The starting design was a nanobody modelled against a plasmid stabilization system protein from Bacteroidota. Every structure and binding outcome described here was predicted by computation, and none was measured.

Target sequence: MYNSEILPFAKKDISEAASWYNSKEKGLGNRFIQAVRNKVMLIRQNPKISSIRYDTVQTAVLDIFPFMIHYTVDDFKKIVIIVGVFHTSLDPGRWTKRK

Starting nanobody: QVQLVESGGGLVQAEGSLRLSCLVSGDIPSFALRGWYRQAPGKQREFVARIFGDTIIEYADSVRGRFTISKDNSKKTLYLQMGSLQPEDTAVYYCRLINLEDYWGQGTQVTVSS

Backbone model:
Amino acid sequence: MYNSEILPFAKKDISEAASWYNSKEKGLGNRFIQAVRNKVMLIRQNPKISSIRYDTVQTAVLDIFPFMIHYTVDDFKKIVIIVGVFHTSLDPGRWTKRK
Amino acid sequence: QVQLVESGGGLVQAEGSLRLSCLVSGDIPSFALRGWYRQAPGKQREFVARIFGDTIIEYADSVRGRFTISKDNSKKTLYLQMGSLQPEDTAVYYCRLINLEDYWGQGTQVTVSS
Repeated sequence: MYNSEILPFAKKDISEAASWYNSKEKGLGNRFIQAVRNKVMLIRQNPKISSIRYDTVQTAVLDIFPFMIHYTVDDFKKIVIIVGVFHTSLDPGRWTKRK
Repeated sequence: QVQLVESGGGLVQAEGSLRLSCLVSGDIPSFALRGWYRQAPGKQREFVARIFGDTIIEYADSVRGRFTISKDNSKKTLYLQMGSLQPEDTAVYYCRLINLEDYWGQGTQVTVSS
């Protein structure tokens, strides 16, 4: 199983989405965080399960919520790096600017 | 572009039943939350029943055992089966959907006579 690292921008993505969902319905943001955690676990178990790939970045869609996890894989270090958590409708080019 | 259209409201006698329907029109990628809320005259809007995603269902204490929320994803429809209706259930009932946006229907009146 790979280890995971969540970059600061991705942590902010998660926090902002969770805060918005919690502002709409108590507990909904906590369910969003749980959905992220569950998908990261699946990625750690099998980093090549990505349904869409762009440059060196891979994506995995969350269950229930209309978001994707964007990540890279370091096969030498056995680590997955979570670089962003974005709406499924966003242009892939927007998240490459974060580096 | 996205609309929630409630139907099935009306006048019913105490101990009666009604089934509310909420049709979701438009393209929506997924459903984080779907639910029913109600507002009685002079009161704040209150939670009745909700589904998180497809599987986790919650009810307000005042309706548990009497109301059943359900869905049919192929028909893009959310339902509320209301049984053992009492005058205190009289309200405008609203359908709600949350994904990237927070959508509300216009509401349907349910009136329970004694």

Residues are numbered sequentially along each chain, not by an antibody scheme. The binder's CDR1 lay against the target loop from Ile64 to Pro66 and also reached Glu25 and Leu28, while CDR2 faced target Leu28 and Arg31. CDR3 covered target Trp20, Tyr21 and Lys24 and extended to the strand residues Phe67 and His87. Binder Tyr37, Arg50 and Arg96 converged on target Glu25.

## Design 1

Phe31 to Leu and Leu33 to Gln in CDR1 were combined with Asn99 to Tyr in CDR3, and computed binding went down sharply. Binder Phe31 had only grazed target Ile64, Leu33 had rested against target Glu25 and Leu28, and the Asn99 backbone had hydrogen-bonded to target Tyr21. The variant could not be placed reliably, and this design alone could not apportion the loss.

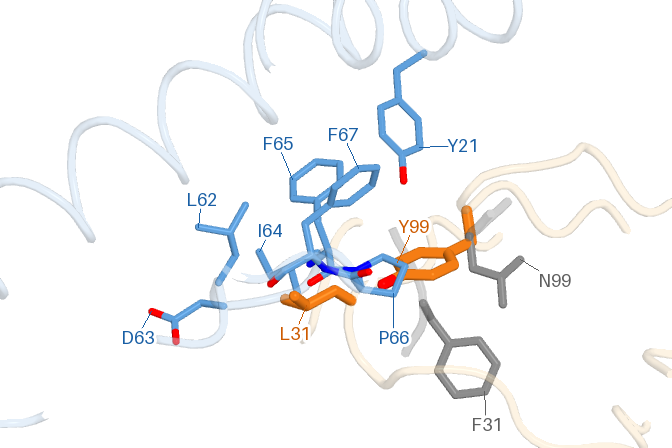
Phe31 to Leu and Asn99 to Tyr are overlaid on the reference pose, with old side chains gray, new ones orange, and target residues, including Tyr21, Ile64 and Pro66, blue. Throughout, dashed lines are the polar contacts of just the one model drawn; the description keeps to bonds found in a majority of the models.

## Design 2

Changing Leu33 to Ile by itself sent computed binding far down. No dependable pose remained. Isoleucine is as hydrophobic as leucine but branches nearer the backbone, suggesting that shape mattered beside target Glu25 and Leu28.

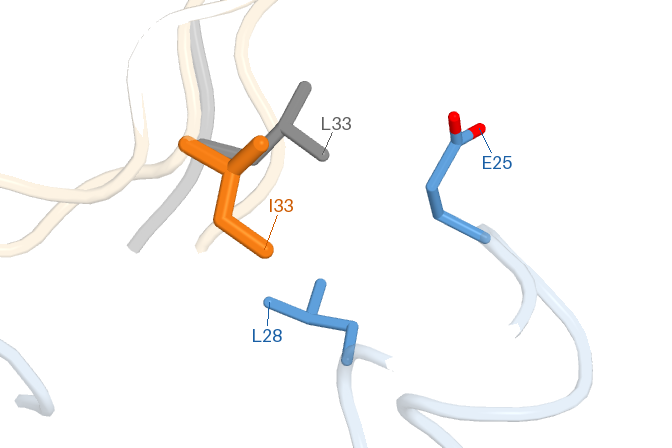
Leu33 to Ile is overlaid on the reference pose beside target Glu25 and Leu28.

## Design 3

With Ser30 to Arg in CDR1, and Arg50 to Lys and Ile56 to Glu in CDR2, computed binding went up. Ser30 had hydrogen-bonded to the backbone of target Ile64, whereas the longer arginine lay along Ile64, Phe65 and Pro66. Lys50 preserved the salt bridge to target Glu25. Glu56 replaced a nonpolar contact with target Arg31 by a salt bridge, as binder Glu58 lost its own. Binder Pro29 left target Pro66.

Broader packing or the new charge pairing may have helped, but no change was isolated. All three were carried forward in the new reference, the best design so far and the base for further changes.

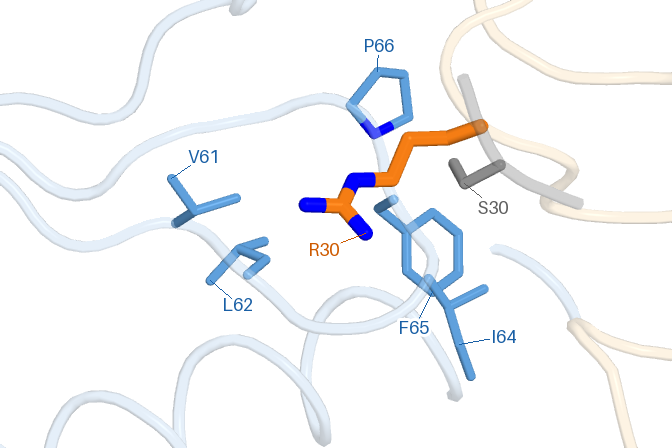
Ser30 to Arg is shown with target residues including Ile64, Phe65 and Pro66.

## Design 4

Asp102 to Asn, in CDR3, brought computed binding down steeply. Both side chains touched target Lys24, so the contacts alone did not explain the drop. The neutral amide plausibly forfeited an attraction to the positive lysine.

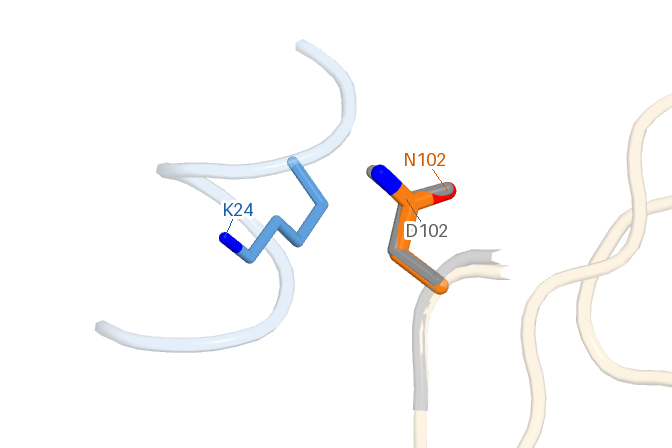
Asp102 to Asn is shown beside target Lys24.

## Design 5

After Arg96 to His in CDR3, computed binding went down greatly. Arginine had hydrogen-bonded to the backbone of target Lys24 and formed a salt bridge with Glu25. The shorter, mostly neutral histidine held no lasting contact. The pose shifted, and target Glu25 also lost its hydrogen bond from binder Tyr37 and its packing against binder Lys50.

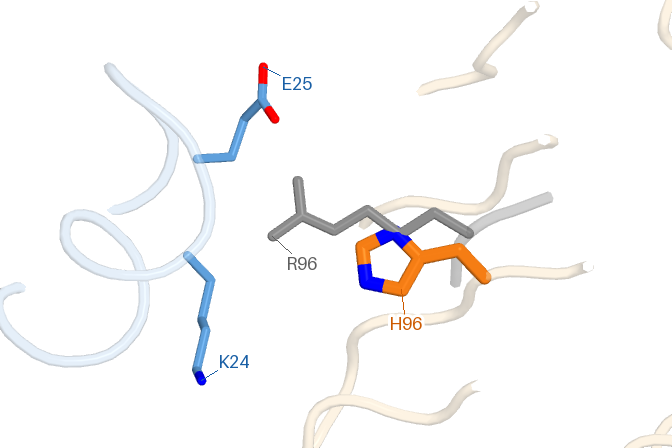
Arg96 to His is shown with target Lys24 and Glu25.

## Design 6

Arg96 to Tyr drove computed binding far down, leaving no trustworthy pose. Tyrosine is longer than histidine but lacks a positive charge for target Glu25. Together, the two substitutions suggested a need for arginine's combination of charge and reach.

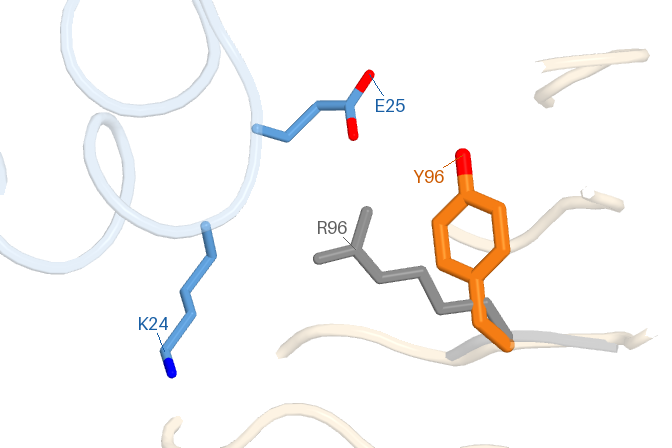
Arg96 to Tyr is overlaid on the reference pose near target Lys24 and Glu25.

## Design 7

Asn99 to Thr left computed binding about level, and the reference stood. The hydrogen bond to target Tyr21 persisted, although binder Lys50 no longer pressed against target Glu25. Because that bond came from the binder's backbone, another small side chain could presumably serve.

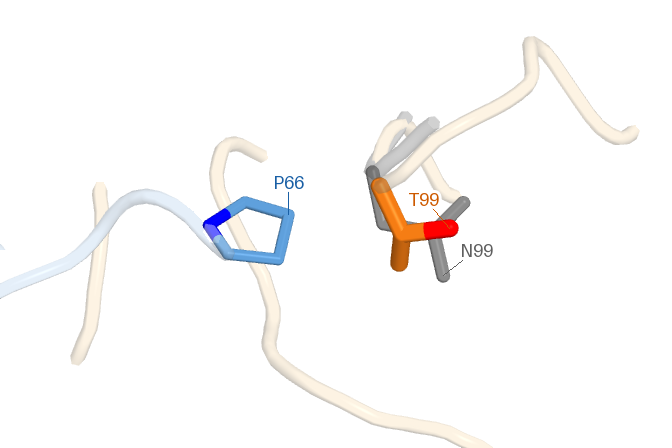
Asn99 to Thr is shown near target Pro66.

## Design 8

With Leu33 to Gly, computed binding went down heavily. In the reference, leucine lay against target Glu25; without it, the binder had no reliable placement. Removing the side chain probably left a gap or loosened CDR1.

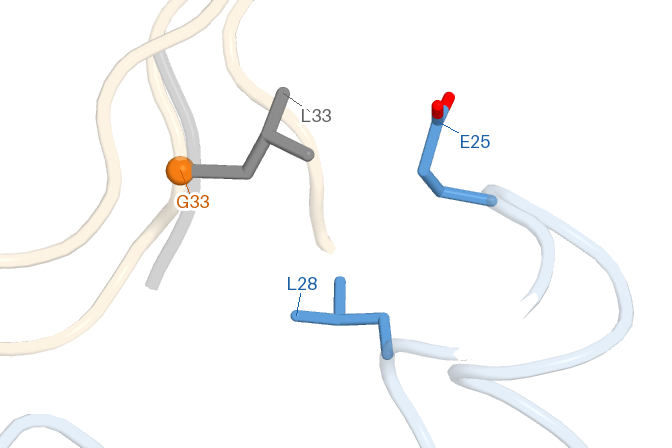
Leu33 to Gly is overlaid on the reference pose beside target Glu25 and Leu28.

## Design 9

Leu33 to Phe moved computed binding up and was kept in the reference. The ring touched target Leu28 as well as Glu25, and binder Phe52 replaced Lys50 in packing against that glutamate. Given the isoleucine and glycine results, this site appeared to favor a large hydrophobic side chain without a branch near the backbone.

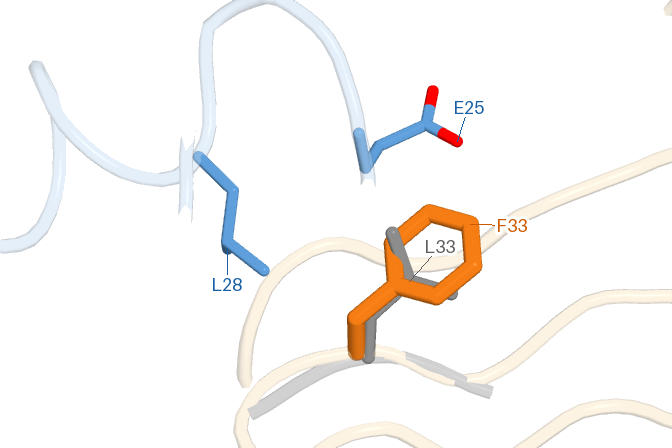
Leu33 to Phe is shown with target Glu25 and Leu28.

## Design 10

Following Ile28 to Val in CDR1, computed binding went up, and this design became the reference. Neither side chain contacted the target consistently, but neighboring binder Pro29 regained target Pro66. The benefit was probably indirect, with the smaller residue letting the loop settle differently.

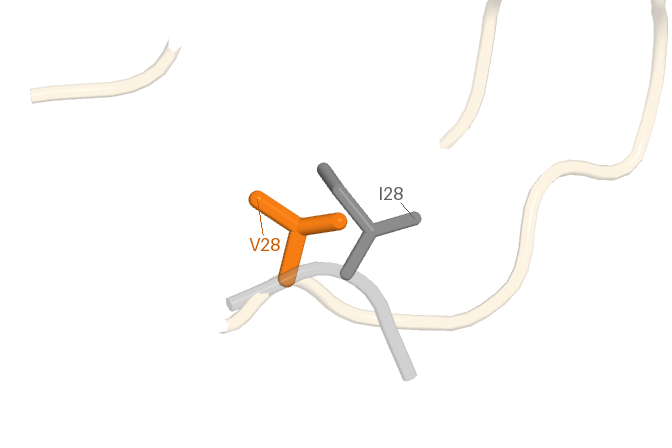
Ile28 to Val is shown with no target residue near enough to draw.

## Design 11

Asp102 to Gly took computed binding down sharply. It removed the side chain that had met target Lys24, and the pose became uncertain. Added flexibility may have contributed, but loss of negative charge was common to both glycine and asparagine.

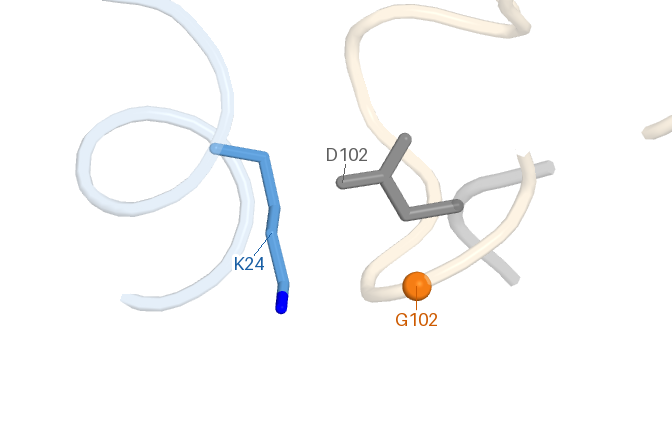
Asp102 to Gly is overlaid on the reference pose beside target Lys24.

## Design 12

Lengthening Asn99 to Gln made computed binding go down. The backbone bond to target Tyr21 survived, and binder Ile98 gained target Lys24. Glutamine reached target Pro66 while binder Pro29 lost it, suggesting competition for the same surface.

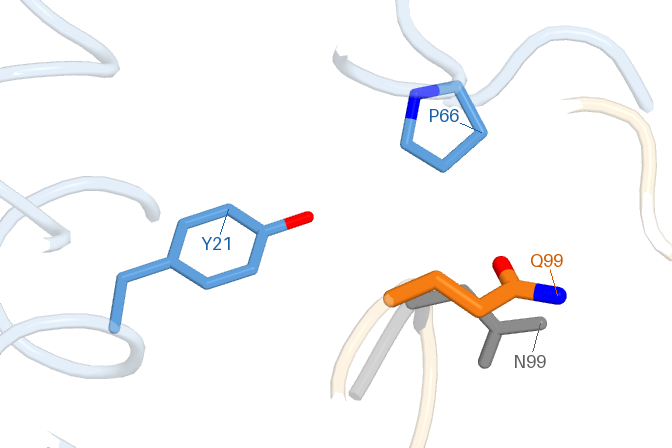
Asn99 to Gln is shown with target Tyr21 and Pro66.

## Design 13

When Asn99 to Tyr was made alone, computed binding went far down. The backbone still bonded to target Tyr21, the ring met target Phe65 and Pro66, and binder Ile98 again gained target Lys24. However, binder Pro29 and Leu100 lost target Pro66 and Phe67, respectively. The trend from threonine through glutamine to tyrosine implied that bulk here crowded out existing contacts.

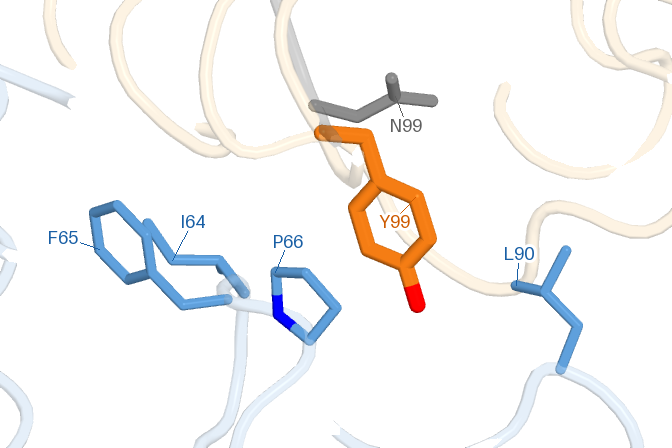
Asn99 to Tyr is shown with target Ile64, Phe65, Pro66 and Leu90.

## Design 14

Gly53 to Phe, in CDR2, pushed computed binding down steeply. Glycine had merely brushed target Ile64, whereas phenylalanine lay against Arg31, Ile64 and Phe65. Binder Pro29 lost target Pro66. Despite its new contacts, the ring may have wedged the surfaces apart or strained a turn suited to glycine.

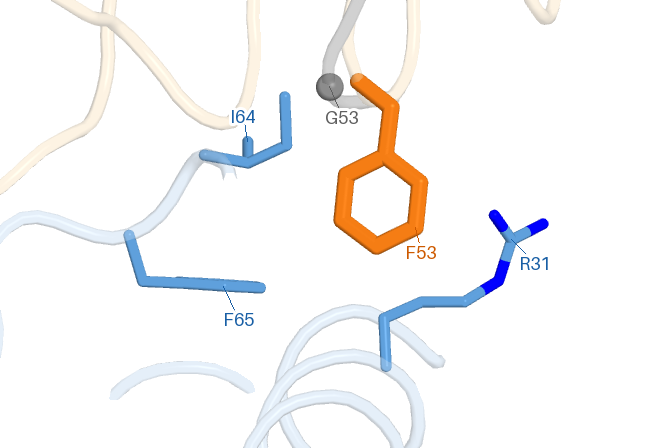
Gly53 to Phe is shown with target Arg31, Ile64 and Phe65.

## Design 15

With Leu100 to Phe in CDR3, computed binding went down. The ring retained target Pro66 and His87 but exchanged Phe67 for Ser89, while binder Asn99 gained target Pro66. Trading an aromatic partner for a small polar one probably suited a hydrophobic side chain less well.

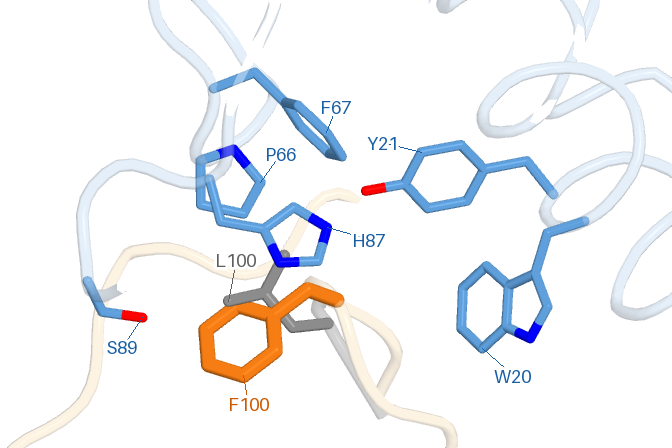
Leu100 to Phe is shown with target residues including Pro66, Phe67, His87 and Ser89.

## Design 16

Ile98 to Leu, in CDR3, brought computed binding down by a wide margin. Leucine kept target Trp20 and Leu28 but touched Lys24 in place of Tyr21. Binder Phe33 lost target Leu28, and binder Phe52 moved from target Glu25 to Ile64 and Phe65. Relocating a methyl group apparently disturbed packing across the loops.

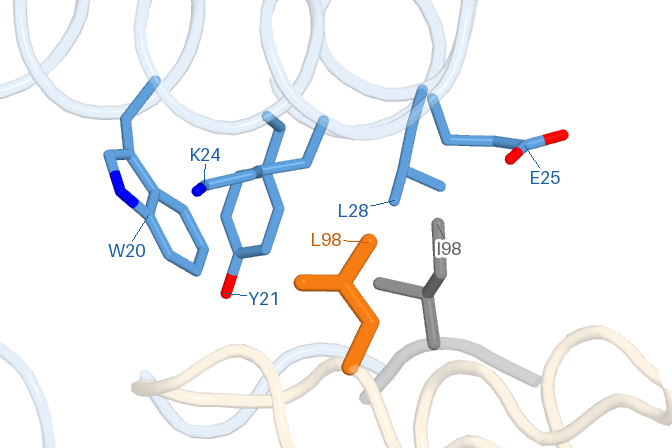
Ile98 to Leu is shown with target residues including Trp20, Tyr21, Lys24 and Leu28.

## Design 17

After Pro29 to Met in CDR1, computed binding held roughly steady, so the change was not kept. Methionine abandoned target Pro66 without finding a stable partner, and binder Leu100 lost target Phe67. In possible compensation, binder Arg30 lay against target Asp63 and hydrogen-bonded to its backbone, while binder Ile98 gained target Lys24.

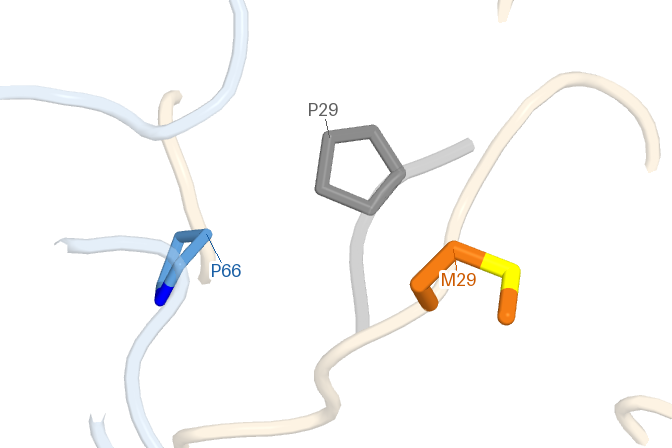
Pro29 to Met is shown near target Pro66.

## Design 18

Phe52 to Leu, in CDR2, left computed binding essentially unchanged and was not adopted. Leucine retained target Arg31 but traded Glu25 and Leu28 for Ile64, and binder Phe33 also lost target Leu28. A new hydrogen bond from binder Arg30 to the backbone of target Phe65, and contact between binder Ala32 and target Ile64, may have offset these losses.

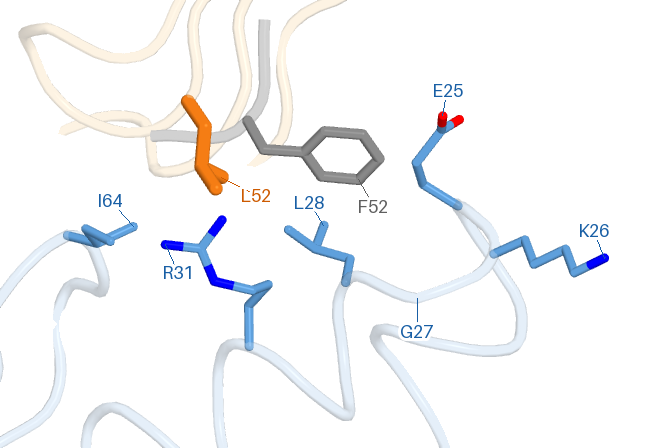
Phe52 to Leu is shown with target residues including Glu25, Leu28, Arg31 and Ile64.

## The final design

Design 10 was the best overall, with computed binding far above that of the start. It carried Ile28 to Val, Ser30 to Arg, Leu33 to Phe, Arg50 to Lys and Ile56 to Glu.

Final sequence: QVQLVESGGGLVQAEGSLRLSCLVSGDVPRFAFRGWYRQAPGKQREFVAKIFGDTEIEYADSVRGRFTISKDNSKKTLYLQMGSLQPEDTAVYYCRLINLEDYWGQGTQVTVSS

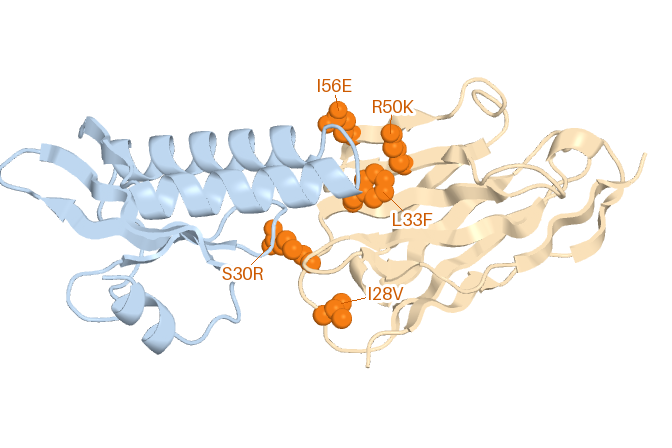
The final complex is shown with the target pale blue, the binder pale orange, and side chains that differ from the start as orange spheres.

The predictions favored a binder that surrounds target Glu25 with Tyr37, a positive residue at 50 and arginine at 96, and that sets the negative Asp102 beside target Lys24. They also favored closely fitted hydrophobic side chains: Phe33 against target Glu25 and Leu28, Ile98 against target Trp20, Tyr21 and Leu28, and Leu100 against target Pro66, Phe67 and His87. Binder Arg30 along the target loop and Glu56 opposite target Arg31 were supported only as a set with Lys50, while Val28 seemed to help indirectly.

Binder positions 29 and 52 each tolerated the hydrophobic replacement tried. The predictions argued against bulk at 53 or 99, loss of charge at 96 or 102, glycine or isoleucine at 33, leucine at 98 and phenylalanine at 100. Against this target, added contact was no assurance of better computed binding.